# Substitutions in a minibinder against a DUF4142 domain-containing protein

The target is a DUF4142 domain-containing protein from Armatimonadota.

Target sequence: MSRWMCVVSVLLLGGCGSDSSKAGVSAPASSPPTSMGSPATPEERLFESLRSAAFQFAASVTGIESSLEEARGLAASSAVSAETKEALADVIDYLDSAGSIVSELTDIVPSRSDLAVQFKNYKKKRESHALTAEDALADLQECRGLLSSIVESTPVGRASGVEHLLSVIEVNIQDVEGALRTLTEDLD

Starting binder sequence: DSFIQDVQQFVQSFQRYVSLLISLIEAASSSDDDDDDALAEYISRLEIFFDNFVKALPKLLKKFND

Every structure and binding change described here is a computational prediction, not an experimental observation.

## Trial 1: F3L

Replacing F3, in the binder's first helix, with leucine makes the modelled interaction stronger than in the starting design. L3 rests against target R51 and F55, just as the phenylalanine does, while elsewhere binder I43 loses touch with target W4.

Since position 3 keeps the same partners, the contacts do not explain the gain. A smaller, non-aromatic side chain may simply fit more easily beside the ring of F55 and the hydrocarbon stem of R51. This variant becomes the template, the best design so far, on which further substitutions are made.

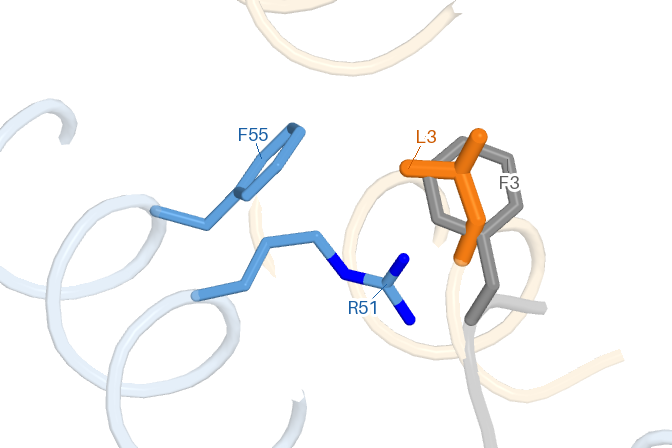
F3L beside target R51 and F55, with the old side chain in gray, the new one in orange and target residues in blue. These views use one predicted model apiece and draw its polar contacts as dashes; the discussion ignores those that don't recur across predictions.

## Trial 2: L24Y

With tyrosine in place of L24, further along the first helix, predicted binding is much weaker. The leucine lies against target H164. The tyrosine keeps that partner and also reaches target S160 and G161.

Touching more of the target is therefore no guarantee of improvement. One plausible reading is that this spot accommodates a compact hydrophobic group better than a long, rigid ring with a polar tip. The template keeps L24.

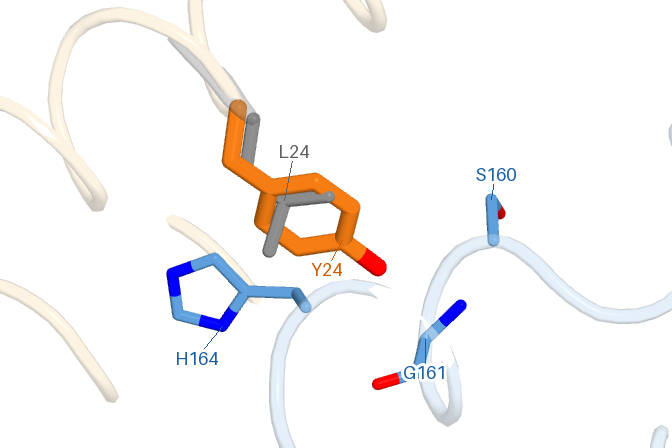
L24Y with target S160, G161 and H164, the old binder overlaid on the new pose.

## Trial 3: Y17T

Y17T scores far below the template. In the middle of the first helix, Y17 nestles against target G63, V168, V171 and D175. It also forms hydrogen bonds with D175 and with N172, including that residue's backbone.

The threonine variant cannot be placed reliably on the target, so its contacts are unknown. Threonine has a hydroxyl too, but it is probably too short to reach the same polar partners or fill the space of the ring. Y17 stays.

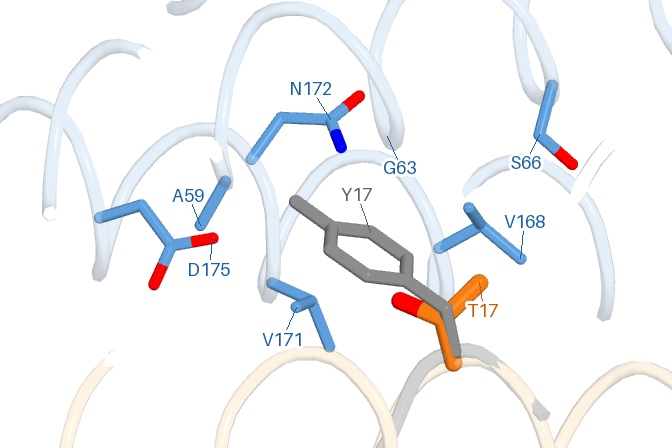
Y17T with target A59, G63, S66, V168, V171, N172 and D175.

## Trial 4: S13E

The modelled interaction gets much weaker when S13 becomes glutamate. This serine, one helical turn from Y17, makes a hydrogen bond to target D175. The variant's binding geometry is too uncertain to read contacts from.

Chemistry offers a likely reason for the loss: a small hydrogen-bond donor is exchanged for a longer, negatively charged side chain next to an aspartate, which should repel it. The substitution is dropped.

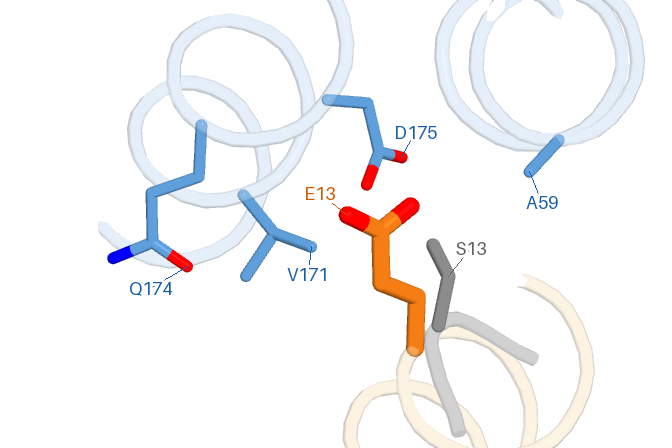
S13E with target A59, V171, Q174 and D175, the variant overlaid on the earlier design's pose.

## Trial 5: Y17M

Methionine at binder position 17 underperforms the template in silico by a wide margin. As with threonine, no trustworthy arrangement of the complex emerges.

Methionine is long and hydrophobic, which could suit target V168 and V171, but it has neither a flat ring nor a hydroxyl for N172 and D175. The result suggests that hydrophobic bulk alone cannot do the tyrosine's job, and the template is unchanged.

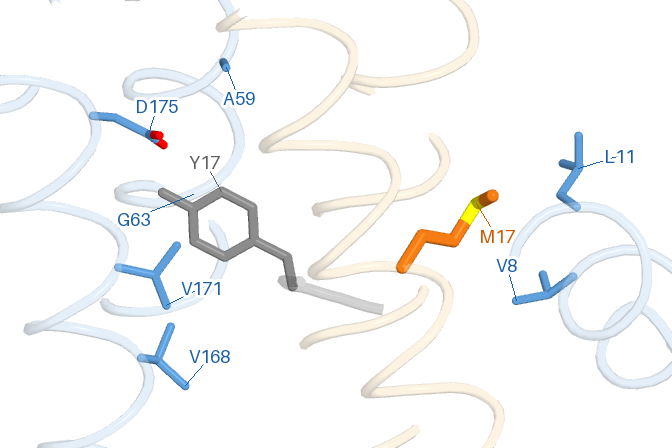
Y17M with target V8, L11, A59, G63, V168, V171 and D175, the variant overlaid on the earlier design's pose.

## Trial 6: Y17H

For Y17H, predicted binding is far weaker than for the template. H17 still touches target G63 and V171, but the packing with V168 and D175 is gone, as are the hydrogen bonds to N172 and D175. Elsewhere, binder F14 picks up target L11 and binder Q9 lets go of target Q56.

Histidine is aromatic and can form hydrogen bonds, yet it is shorter than tyrosine. Taken with threonine and methionine, it implies that the site needs ring, reach and polar tip together. Y17 is retained.

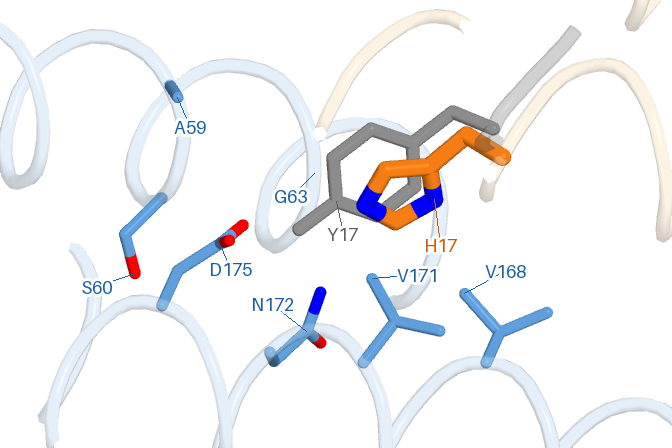
Y17H with target A59, S60, G63, V168, V171, N172 and D175.

## Trial 7: I4E and F50L

Together, I4E in the first helix and F50L in the second outperform the template in silico. Binder position 4 has no lasting contact with the target as either isoleucine or glutamate. At position 50, the phenylalanine leans on target W4, whereas the leucine meets target V7 and V10, and the binder sits differently on the target.

Leucine is a reasonable match for these valines in the target's hydrophobic N-terminal stretch, and glutamate should tolerate solvent better than isoleucine does. Neither substitution is tested alone, however, so the gain belongs to the pair. Both enter the template.

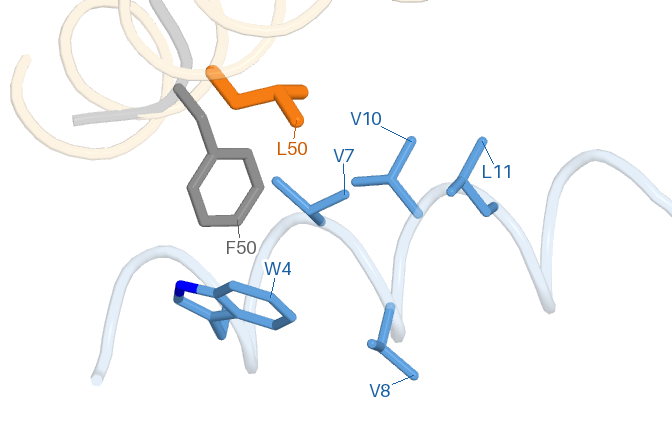
F50L with target W4, V7, V8, V10 and L11.

## Trial 8: V11K

Changing V11 in the binder's first helix to lysine leaves predicted binding about the same. The valine has no consistent partner on the target, and the lysine only grazes target L11, G14 and G15. Binder E47 gains contact with target W4, and binder L50 with target W4 and V8.

None of the residues the lysine brushes offers a negative charge to pair with, and the extra packing elsewhere brings no evident benefit. V11 remains.

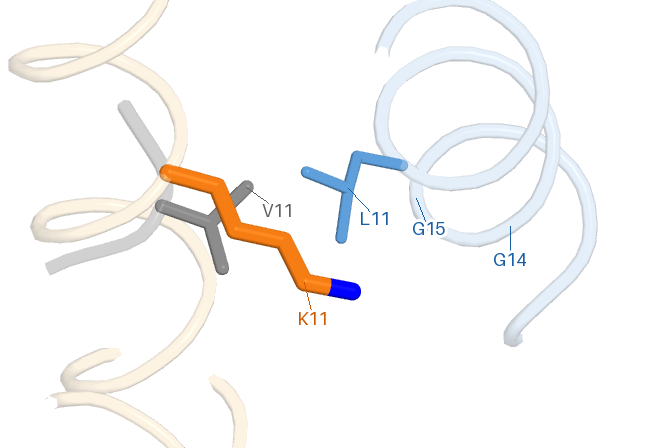
V11K with target L11, G14 and G15.

## Trial 9: I22T

I22T, also in the first helix, scores about level with the template. Neither isoleucine nor threonine holds a stable contact with the target here, although the binder's placement changes. A position that does little at the interface can apparently accept a smaller, more polar residue without gain or cost. The substitution is not carried forward.

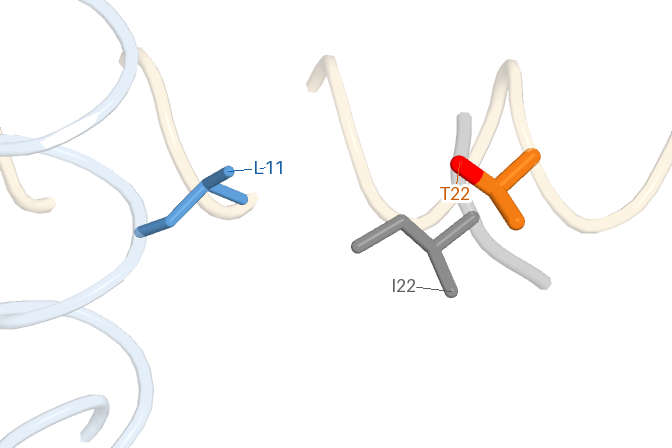
I22T with target L11.

## Trial 10: L50Q

The modelled interaction gets weaker with glutamine at binder position 50. L50 packs against target V7 and V10, while Q50 lies against target L11 instead. The binder moves, and its I43 comes into contact with target W4.

Glutamine is close to leucine in size, but its amide needs hydrogen-bond partners that valine and leucine side chains cannot supply. This patch seems to prefer a nonpolar residue, and L50 is kept.

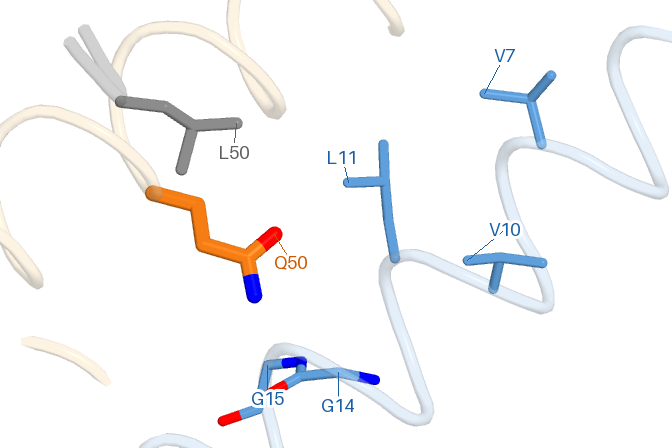
L50Q with target V7, V10, L11, G14 and G15.

## Trial 11: L24Y and L50Q

Combining L24Y with L50Q gives a design that scores far below the template. Y24 touches target S160 as well as H164, and Q50 again trades target V7 and V10 for L11. In the altered pose, binder L21 meets target H164 and binder I43 meets target W4, but binder Y17 no longer packs against target D175.

Each substitution is unfavorable alone, L24Y on an earlier template, and there is no sign that one compensates for the other. Both leucines stay.

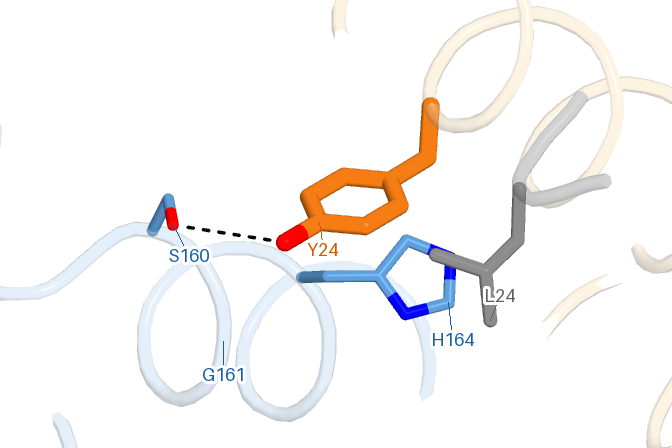
L24Y, in the variant that also carries L50Q, with target S160, G161 and H164.

## Trial 12: I22L and D51N

With I22L in the first helix and D51N in the second, the modelled interaction is essentially unchanged. L22 reaches target V8, where the isoleucine has no regular partner, and binder position 51 makes no persistent contact in either form.

The pose also changes: binder D1 comes near target E48, which has the same charge, and binder R16 loses a hydrogen bond to target Q174. These effects may cancel or may all be minor, and the paired trial cannot tell which. Neither substitution is adopted.

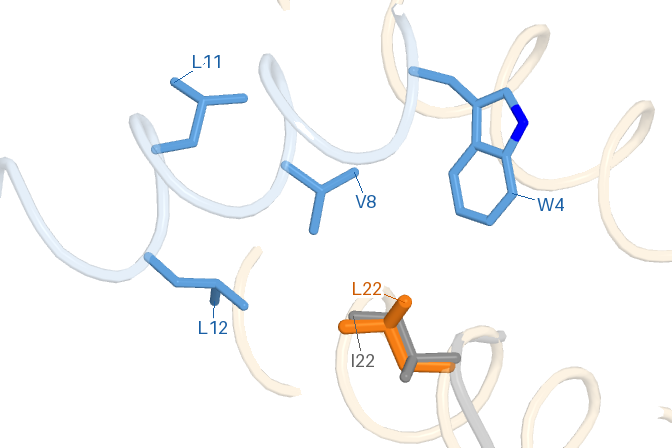
I22L with target W4, V8, L11 and L12.

## Trial 13: I48R

Arginine in place of I48, in the binder's second helix, makes predicted binding stronger. The isoleucine has no settled contact with the target, whereas R48 forms a salt bridge with target E69.

Arginine's long side chain can carry a positive charge out to an acidic group with which isoleucine cannot pair. This new interaction is the likely source of the gain, and it comes without giving up an existing contact. R48 joins the template.

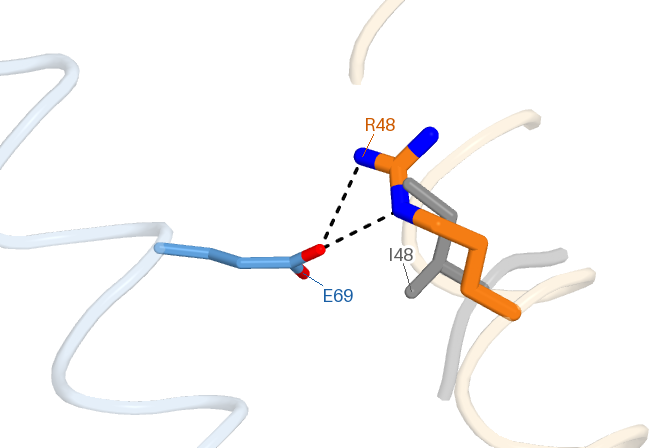
I48R with target E69.

## Trial 14: F49S and F53Y

The second-helix pair F49S and F53Y underperforms the template heavily in silico. F49 lies across target T62 and S66, but S49 keeps no firm contact, and the binder changes position. Residue 53 has no stable target partner as either phenylalanine or tyrosine.

Losing the F49 ring could leave a gap at the interface, while the added hydroxyl at 53 could disturb the binder's own packing. Because the substitutions come together, the loss cannot be assigned to either. Both phenylalanines are retained.

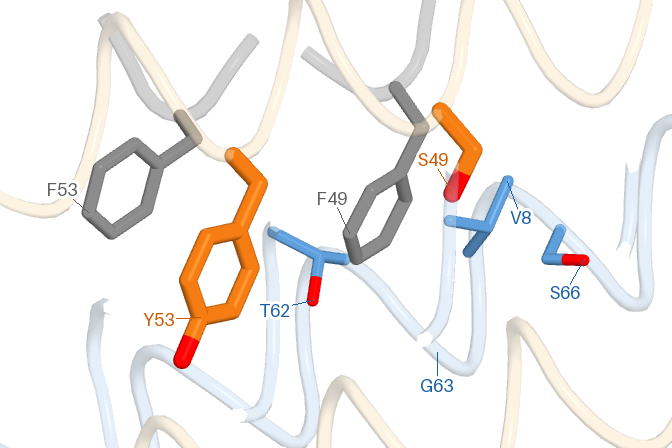
F49S and F53Y with target V8, T62, G63 and S66.

## Trial 15: L3M

Methionine at binder position 3 performs about as well as the template's leucine in silico. M3 sits against the same target residues, R51 and F55, while binder F49 loses its contact with target S66.

This fits the earlier inference that the site suits a hydrophobic, non-aromatic side chain, and it suggests that branching matters little. With nothing gained, L3 stays.

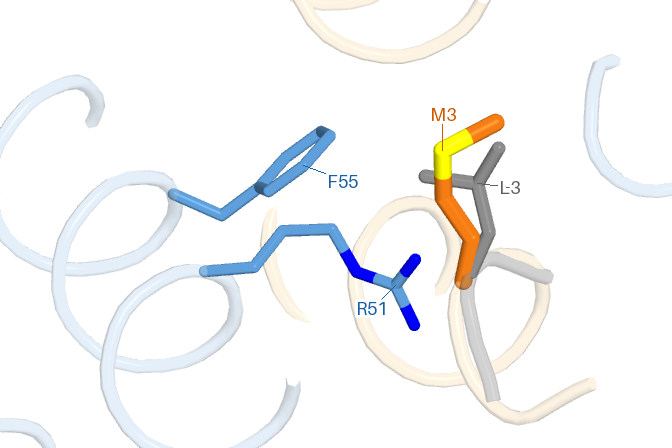
L3M with target R51 and F55.

## Trial 16: L21F

Predicted binding hardly changes when L21, in the first helix, becomes phenylalanine. The leucine only skims target S66, and the phenylalanine skims both S66 and H164. Binder F49 again loses its contact with S66.

The larger ring seems to find no pocket to fill, so its bulk is tolerated without being useful. The template keeps L21.

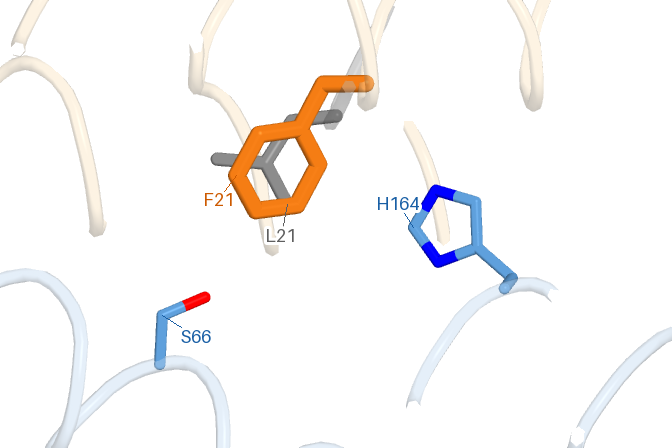
L21F with target S66 and H164.

## Trial 17: F53H

F53H scores below the template. Neither side chain at binder position 53 touches the target consistently, yet the pose changes and binder F49 comes away from target S66.

That lost contact is a poor explanation, since it also disappears with L3M and L21F at no apparent cost. An indirect effect is possible: F53 may support the packing between the binder's helices, which a more polar ring would do less well. The substitution is not kept.

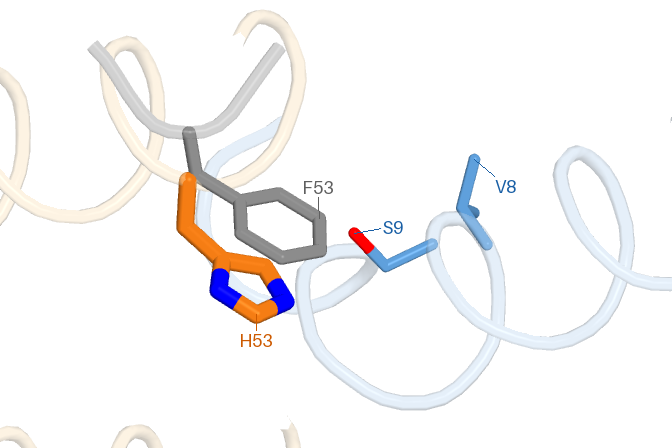
F53H with target V8 and S9.

## The best design

The best design is the template from trial 13, carrying F3L, I4E, I48R and F50L. Its predicted binding is much stronger than that of the starting design, and its interface is modelled with confidence.

Final binder sequence: DSLEQDVQQFVQSFQRYVSLLISLIEAASSSDDDDDDALAEYISRLERFLDNFVKALPKLLKKFND

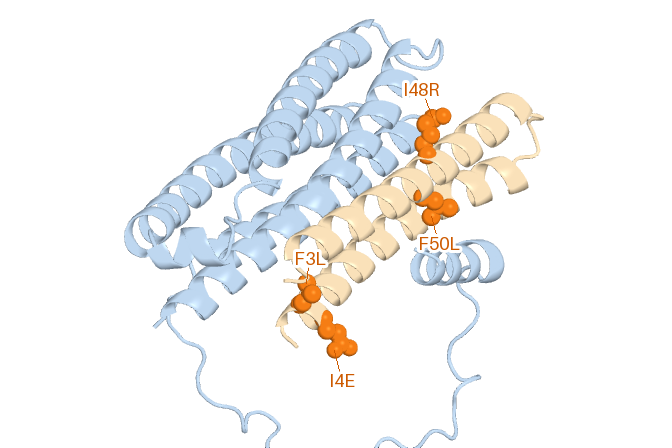
The whole final complex, with the target in pale blue, the binder in pale orange and the side chains that differ from the start as orange spheres.

## What this target wants from a binder

The predictions favor a first helix that presents tyrosine at position 17, packed against target G63, V168 and V171 and hydrogen-bonded to N172 and D175. Target D175 also pairs with binder S13 and R16, so hydrogen-bond donors and positive charge suit this area. Further along, binder L20 and L24 provide compact hydrophobic packing around target V168 and H164.

Target F55 anchors a hydrophobic cluster of binder L3, V7, F10, L60 and F64. Only position 3 is varied here, and the model prefers leucine, or equally methionine, to phenylalanine. Salt bridges from binder D6 to target R51 and from binder K63 to target D107 border the cluster, though they too are untested.

On the second helix, the predictions favor arginine at 48 to pair with target E69, and leucine over glutamine at 50, toward the target's nonpolar N-terminal stretch. Keeping phenylalanine at 49 and 53 is prudent, although F49 is never changed alone and F53 seems to act indirectly.

The changes to avoid, according to the model, are threonine, methionine or histidine at 17, an acidic residue at 13, tyrosine at 24 and more polar residues at 50 or 53. The substitutions tried at binder positions 11, 21, 22 and 51 make little predicted difference, and added contacts look most promising when their chemistry complements the target.